# A nanobody against a Streptomyces thioredoxin domain-containing protein

The target is a thioredoxin domain-containing protein from Streptomyces, possibly a single domain of it: MAVTPLTSLSAFEQAIAGGTPAVVGFCATWAGLCRAIGPVFERYSELPEFTETVGFYRVDIDEAAAVARRADVGPVPVFMAFREGTRIAESVAPDPGSLRELIAKVSTMGTP

The starting binder is a nanobody, numbered sequentially along its chain: EVQLVESGGGLVQAGGSLRLSCVASGITIDGRWMAWYRQPPGNERDWVATIYRDETFYADSVKGRFTVSRDNAKNTLYLQMNSLEPEDTATYYCWDWPRNIWGQGTLVTVSS

Predicted starting complex, target first:
């Protein structure tokens, strides 16, 4: 399952509202670090241990500025995890290992 | 002082191969998150390939044709480029995280 882009506030609110943890990557096309970590996030989203336990999303902060403001996004890249509308974890500018740890941590939090 | 020095660029006919090198000094590259980017003439810098520990990641446009690797004994990152196309013409840059350090670039020109 590929990472799903979120382009509107309503799509974002729907994505984070469910019982399945949602990991949202906030990025901009001009940020070189975003370009490097994006493919990593995509590969991790396809790992069997995560595909049924975590929803994977991305937000372009310039194209979906309202979402970036709603999530209080500062420096990019930043990855935030949500469950039932509540932010439960955050990692600013992670390396691939730190990103995988965030995903793995929230994947075990799938019970309501 | 951390420095990255790219080399191996040149003029090559379509269908040909080149291997780019990025020699690092001031850091030990083993396990580090490093990448290759390229900047086509008159265009923005674009991501090509990433290596992190034993994991490699590729842009769709180069997948199956390019291979990133490193030789820890020589403290050198490589990009093996096969089946080159004119669209691969660009200045290629080596990149290192977390210092966000770039090399000076090496020019690759692919003639039709």
């Amino acid at each position: 399952m590929a990472v799903t882009p979120l382009t509107s506030l309503s799509a974002f609110e729907q994505a984070i509202a469910g019982g399945t943890p949602a990991v949202v990557g906030f990025c901009a096309t001009w940020a070189g670090l975003c370009r490097a970590i994006g493919p990593v996030f995509e590969r991790y989203s396809e790992l069997p241990e995560f595909t049924e336990t975590v929803g994977f999303y991305r937000v372009d902060i310039d194209e979906a500025a309202a979402v970036a403001r709603r999530a209080d996004v500062g420096p990019v890249p930043v990855f935030m995890a949500f469950r039932e509308g509540t932010r439960i974890a955050e990692s600013v500018a992670p390396d691939p290992g730190s990103l995988r740890e965030l995903i793995a941590k929230v994947s075990t939090m799938g019970t309501p | 002082e951390v420095q990255l020095v790219e080399s191996g660029g040149g003029l090559v006919q379509a269908g040909g191969s080149l291997r780019l090198s990025c020699v690092a000094s001031g850091i030990t590259i083993d396990g580090r998150w490093m990448a290759w980017y390229r900047q086509p003439p008159g265009n923005e810098r674009d991501w090509v390939a990433t290596i992190y520990r034993d994991e490699t990641f590729y842009a769709d446009s180069v997948k199956g044709r390019f291979t990133v690797s490193r030789d820890n004994a020589k403290n050198t990152l490589y990009l093996q480029m096969n089946s080159l196309e004119p669209e691969d013409t660009a200045t290629y840059y080596c990149w290192d995280w977390p210092r966000n350090i770039w090399g000076q670039g090496t020019l690759v020109t692919v003639s039709s």

Every structure and every effect on binding described here is a computed prediction, not a measurement.

## CDR2 and neighbouring CDR1

Round 1 swaps F to E at position 57 in the binder's CDR2, which is predicted to weaken binding greatly. F57 rests against target P39, V40 and R43, whereas the variant has no reliable bound model. Glutamate could in principle pair with arginine, but it is probably a poor cover for proline and valine. The starting sequence remains the working design.

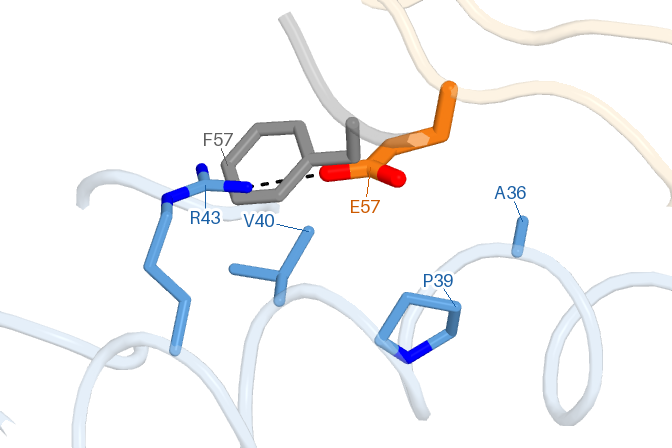
F to E at binder position 57, with the old side chain gray, the new one orange, and target A36, P39, V40 and R43 blue. In every panel, a dashed line is a polar contact in that particular model; the text follows the consensus of the predictions, so the two can differ.

Round 2 combines W to M at position 33 with Y to N at position 52, and is predicted to be strongly deleterious. Binder W33, in CDR1, spans target L33, A36, I37, D95 and P96. Binder Y52 lies along target D95 to G97 and hydrogen-bonds to the G97 backbone. The variant cannot be placed with confidence, perhaps because two broad rings go at once, and is dropped.

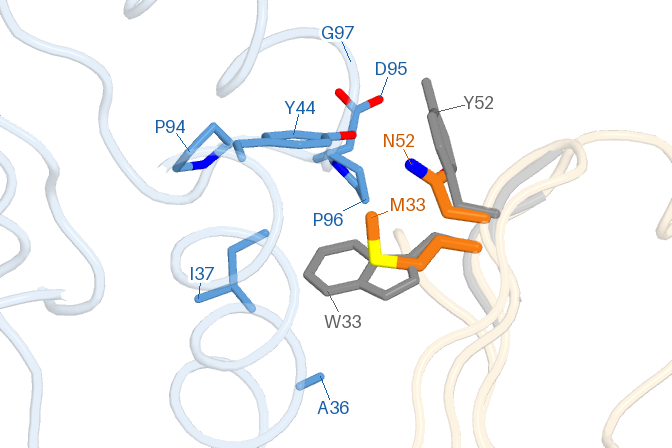
W to M at position 33 and Y to N at position 52, overlaid on the earlier pose near target I37, D95 and P96.

In round 3, Y to W at position 52 and T to R at position 56 are predicted to weaken binding. Tryptophan is bulkier than tyrosine and lacks its hydroxyl. Binder T56 hydrogen-bonds through its backbone to target R43, so arginine there might bring like charges together. The new pose is too uncertain to test either idea, and neither swap is kept.

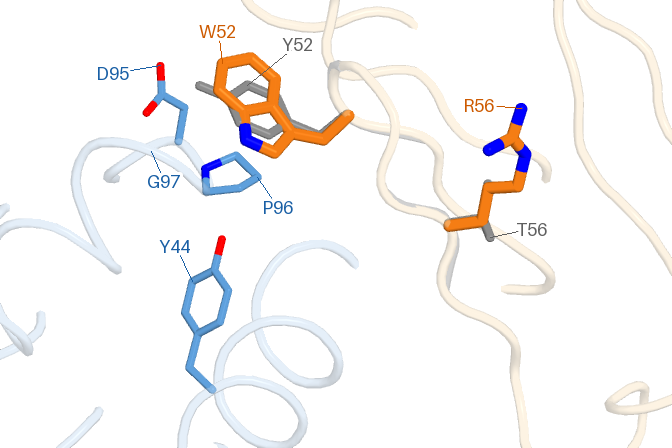
Y to W at position 52 and T to R at position 56, with target Y44, D95, P96 and G97.

Round 4 tries E to L at position 55 and T to Y at position 56, a pair predicted to weaken binding sharply. Binder E55 touches target Y44 and hydrogen-bonds to it, a bond that a leucine side chain cannot make. No dependable complex emerges, and the pair is discarded with the share of each swap unknown.

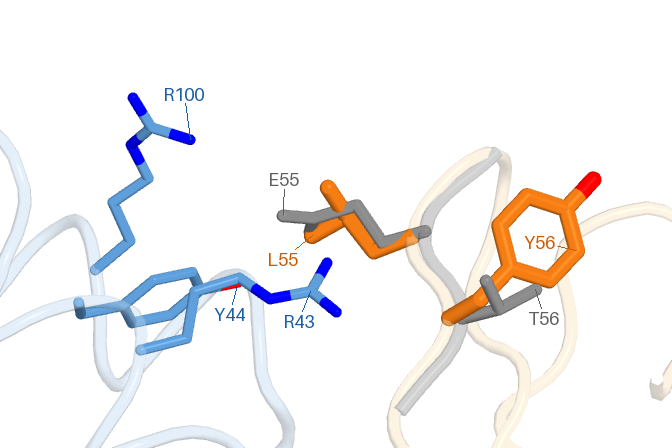
E to L at position 55 and T to Y at position 56, overlaid on the earlier pose near target R43, Y44 and R100.

Round 5, T to I at position 50, is predicted to be deleterious. Binder T50 only grazes target A36, yet the variant has no well-defined pose. So light a contact explains little, though extra bulk or the missing hydroxyl may matter. Threonine stays.

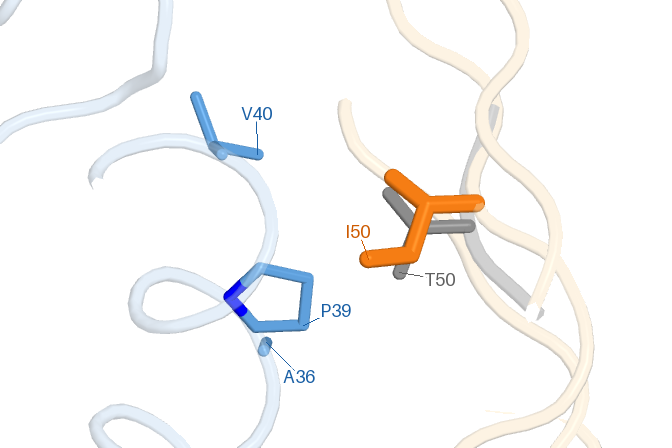
T to I at position 50, with target A36, P39 and V40.

## The rings around target L33 and D95

Round 6 changes CDR3 with W to K at position 97, R to H at position 99 and N to Q at position 100. Binding is predicted to weaken greatly. Of the original residues, only W97 steadily contacts the target, at L33 and D95, making the loss of its ring the likeliest cause. The variant lacks a trustworthy pose and is set aside.

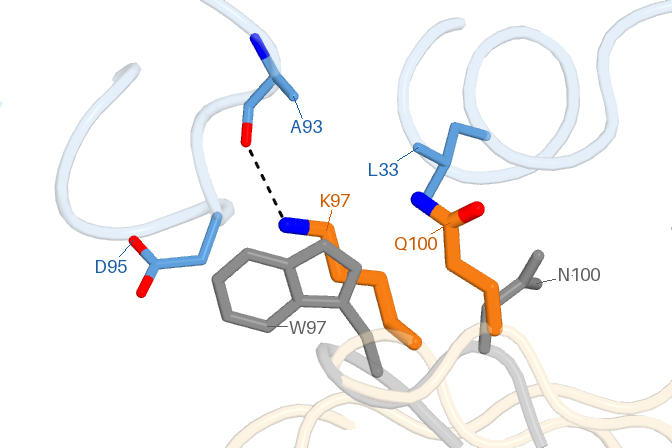
W to K at position 97 and N to Q at position 100, with target L33, A93 and D95.

Round 7 brings together W to F at position 33, Y to F at position 52 and P to D at position 98, and is predicted to be strongly deleterious. Both ring positions stay aromatic, while binder P98 has no stable target contact, although proline can shape a loop. With no reliable model of the variant, the cause stays open and the working design stands.

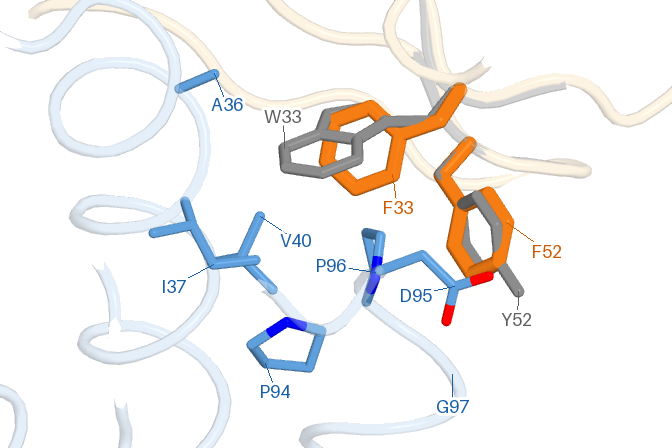
W to F at position 33 and Y to F at position 52, overlaid on the earlier pose near target I37, D95 and P96.

In round 8, W to L at position 33, E to A at position 55 and T to Y at position 56 are predicted to weaken binding severely. Leucine offers less surface to target I37 and P96, and alanine cannot keep the side-chain hydrogen bond to target Y44. Any of the swaps might explain the uncertain placement, and none is kept.

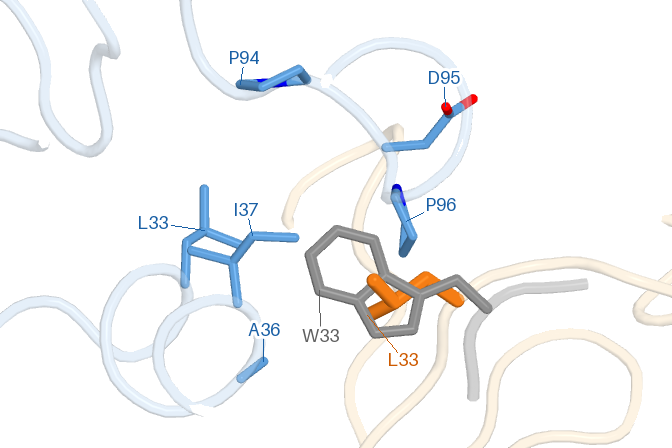
W to L at position 33, with target L33, A36, I37 and P96.

Round 9 makes W to F at position 33 alone, which is predicted to strengthen binding greatly. The smaller ring reaches the same target residues: L33, A36, I37, D95 and P96. The gains lie elsewhere, as binder Y37 meets target R35, binder T50 hydrogen-bonds to the target A36 backbone, and binder W97 reaches target A93. In this setting, phenylalanine may let its neighbours settle closer. The variant becomes the working design, and shows that this swap alone does not account for round 7.

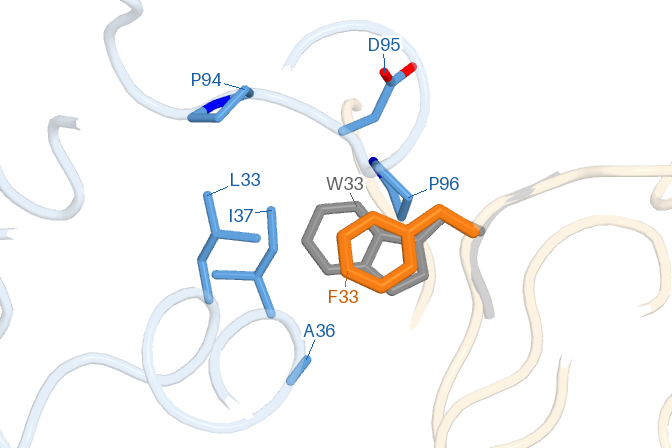
W to F at position 33, with target L33, A36, I37, D95 and P96.

## The contacts around target A36, Y44 and G97

Round 10 pairs E to V at position 55 with W to Y at position 95, and is predicted to be strongly deleterious. Valine gives up the hydrogen bond to target Y44, while tyrosine shrinks the ring lying against target L33 and A36. Either could matter, but the model cannot settle on a pose. Both swaps are dropped.

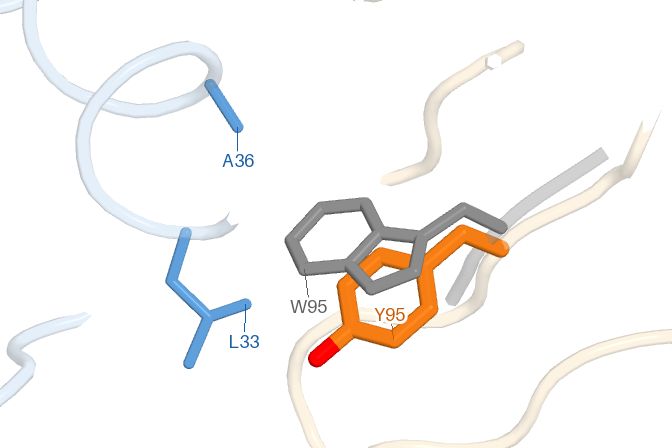
W to Y at position 95, with target L33 and A36.

Round 11, T to S at position 50 with Y to F at position 52, is predicted to be about neutral. Binder S50 merely brushes target A36, without threonine's hydrogen bond. Binder F52 loses the bond to target G97 but covers D95 as well as P96 and G97. Elsewhere, binder E55 gains packing against target Y44, while binder F33 and Y37 lose it against target L33 and R35, respectively. Gains and losses may cancel, and the working design is unchanged.

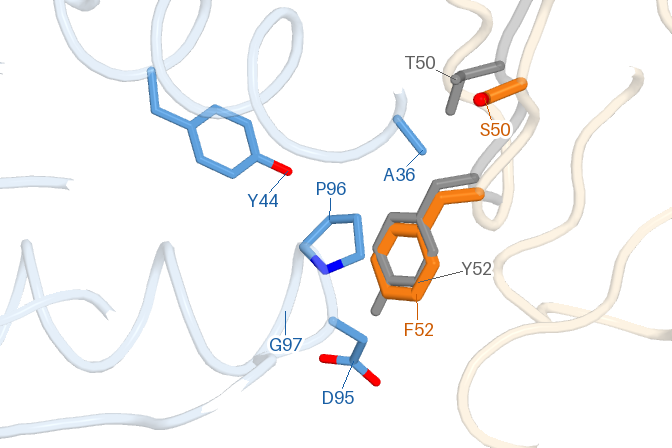
Y to F at position 52 and T to S at position 50, with target A36, Y44, P96 and G97.

Round 12 takes Y to F at position 52 with A to M at position 59, and is predicted to be beneficial. Again binder F52 covers target D95 to G97 and binder E55 leans on target Y44, but now binder T50 is retained. Neither residue at position 59 holds a target contact. Keeping threonine may let a benefit of F52 show, or methionine may act indirectly. Both swaps enter the working design.

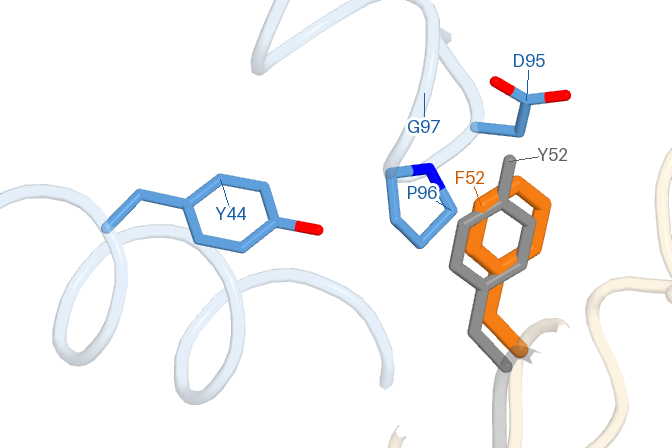
Y to F at position 52, with target Y44, D95, P96 and G97.

## The three CDRs and framework Y37

Round 13 is the reversal F to W at position 33, predicted to weaken binding greatly. The ring keeps the same partners, and binder W97 gains target D95. However, binder Y37 loses its packing against target G32 and R35 and its hydrogen bond to the A36 backbone. As in round 9, ring size seems to affect how the surrounding residues sit, so F33 is retained.

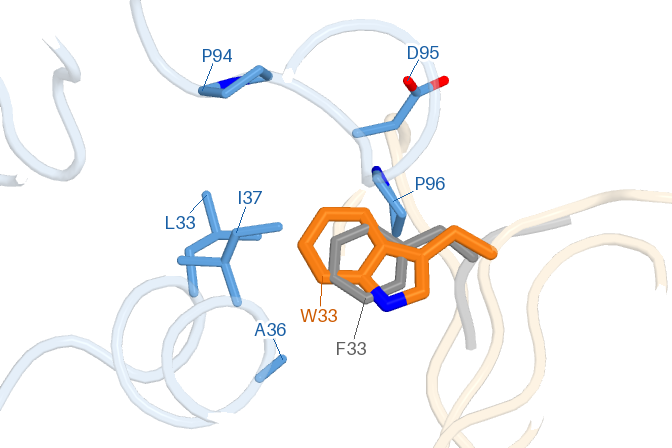
F to W at position 33, with target L33, A36, I37, D95 and P96.

In round 14, P to R at position 98 is predicted to be deleterious. Neither residue steadily touches the target, yet binder W97 shifts from target A93 to P94 and D95, and binder Y37 loses target R35. Proline may help hold CDR3 in shape, which could also explain round 7. It stays in place.

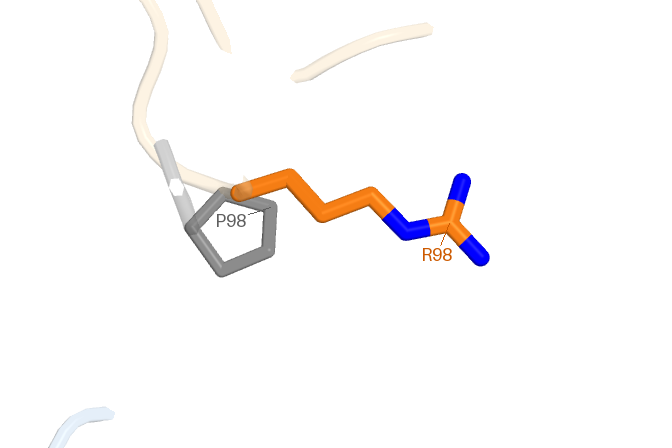
P to R at position 98, with no target residue near enough to be drawn.

Round 15 combines F to W at position 33, F to N at position 52 and E to Y at position 55. These are predicted to weaken binding sharply, and no credible pose results. The first swap is already unfavorable alone in this background, while the others remove the ring over target P96 and the carboxylate beside target Y44. All are discarded.

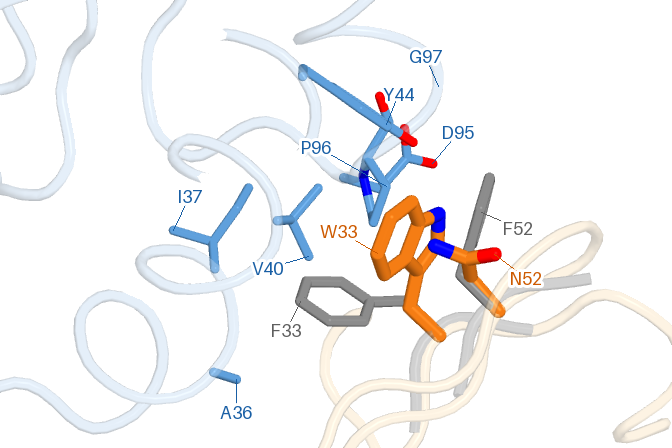
F to W at position 33 and F to N at position 52, overlaid on the earlier pose near target I37, Y44 and P96.

Round 16, W to V at position 97 with P to R at position 98, is predicted to be strongly deleterious. Binder V97 keeps target L33 but loses A93, and binder R98 only skims target A93 to D95. Binder W95 trades target A36 for G32, which binder Y37 no longer lies against. Since R98 is unfavorable by itself, valine cannot take all the blame. The working design stands.

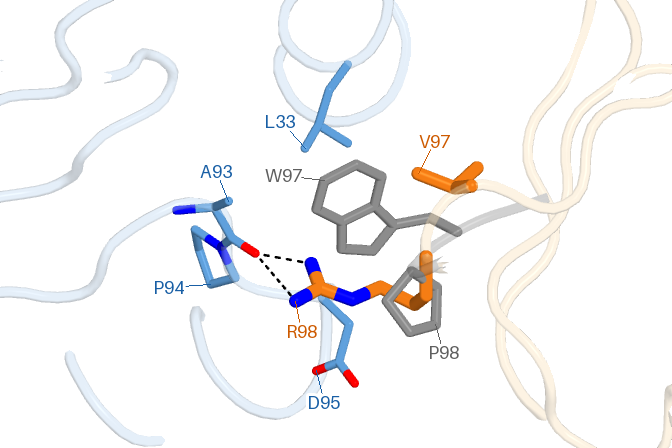
W to V at position 97 and P to R at position 98, with target L33, A93, P94 and D95.

Round 17 combines F to W at position 33, F to L at position 57 and W to V at position 97, and is predicted to strengthen binding. Binder positions 33 and 97 both let go of target L33, with V97 now against target A36. Binder L57 keeps target V40 and R43 and exchanges P39 for Y44. Binder Y37 moves its hydrogen bonding from the backbone of target G32 and A36 to that of R35, while binder W47 and T50 gain target R43 and V40, respectively.

The binder appears to shift along the target helix. Smaller residues at positions 57 and 97 may accommodate the tryptophan disfavored in round 13, although no single swap can be credited. All three join the working design.

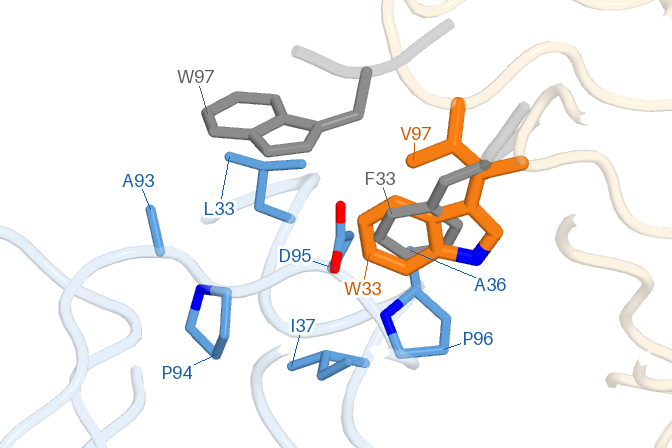
F to W at position 33 and W to V at position 97, with target L33, A36, I37, A93 and P96.

In round 18, F to I at position 52, E to L at position 55 and L to Y at position 57 are predicted to weaken binding greatly. Isoleucine removes the flat ring over target D95 to G97. Leucine can make neither the hydrogen bond to target Y44 nor the salt bridge that binder E55 now forms with target R100, and tyrosine may crowd target V40 and R43. These explanations are tentative without a dependable pose, and the swaps are dropped.

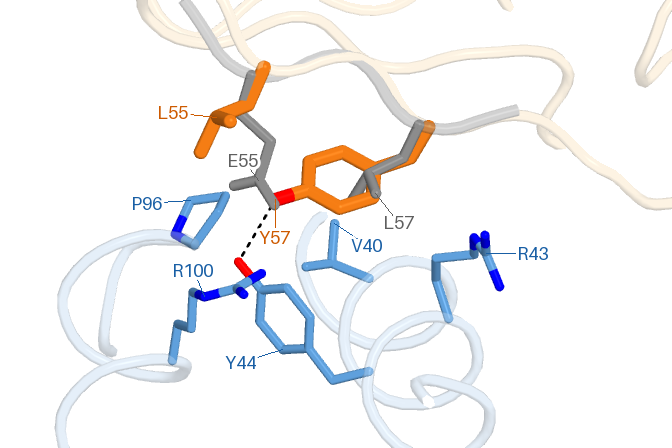
L to Y at position 57 and E to L at position 55, with target V40, R43, Y44 and R100.

## The whole interface

The best design overall comes from round 17 and is predicted to bind far more strongly than the start: EVQLVESGGGLVQAGGSLRLSCVASGITIDGRWMAWYRQPPGNERDWVATIFRDETLYMDSVKGRFTVSRDNAKNTLYLQMNSLEPEDTATYYCWDVPRNIWGQGTLVTVSS

Its net swaps are Y to F at position 52, F to L at position 57, A to M at position 59 and W to V at position 97.

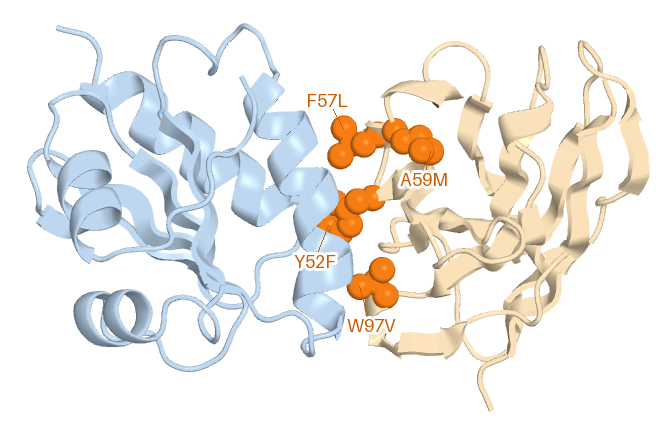
The final complex, with the target pale blue, the binder pale orange, and side chains that differ from the start as orange spheres.

The predictions favor aromatic rings at binder positions 33 and 52, together covering target A36, I37 and D95 to G97. Position 52 does well as phenylalanine, without a hydroxyl, while the choice of F or W at position 33 depends on the other interface residues. They also favor hydrophobic side chains along the target helix: binder L57 against target V40, R43 and Y44, and binder W95 and V97 against target A36. L57 and V97 are supported only as a set with W33. Binder T50 and framework Y37, W47 and W102 complete this surface.

Among polar contacts, the favored model pairs binder E55 with target Y44 and R100, and binder D60 with target R43. It also leaves like charges close together, binder R45 by target R35 and binder D60 by target E46, at a cost that remains untested.

The predictions disfavor glutamate at binder position 57, isoleucine at 50 and arginine in place of P98. On the less direct evidence of combined swaps, they also argue against losing the rings at positions 33 and 52, replacing E55, enlarging T56 or putting lysine at 97.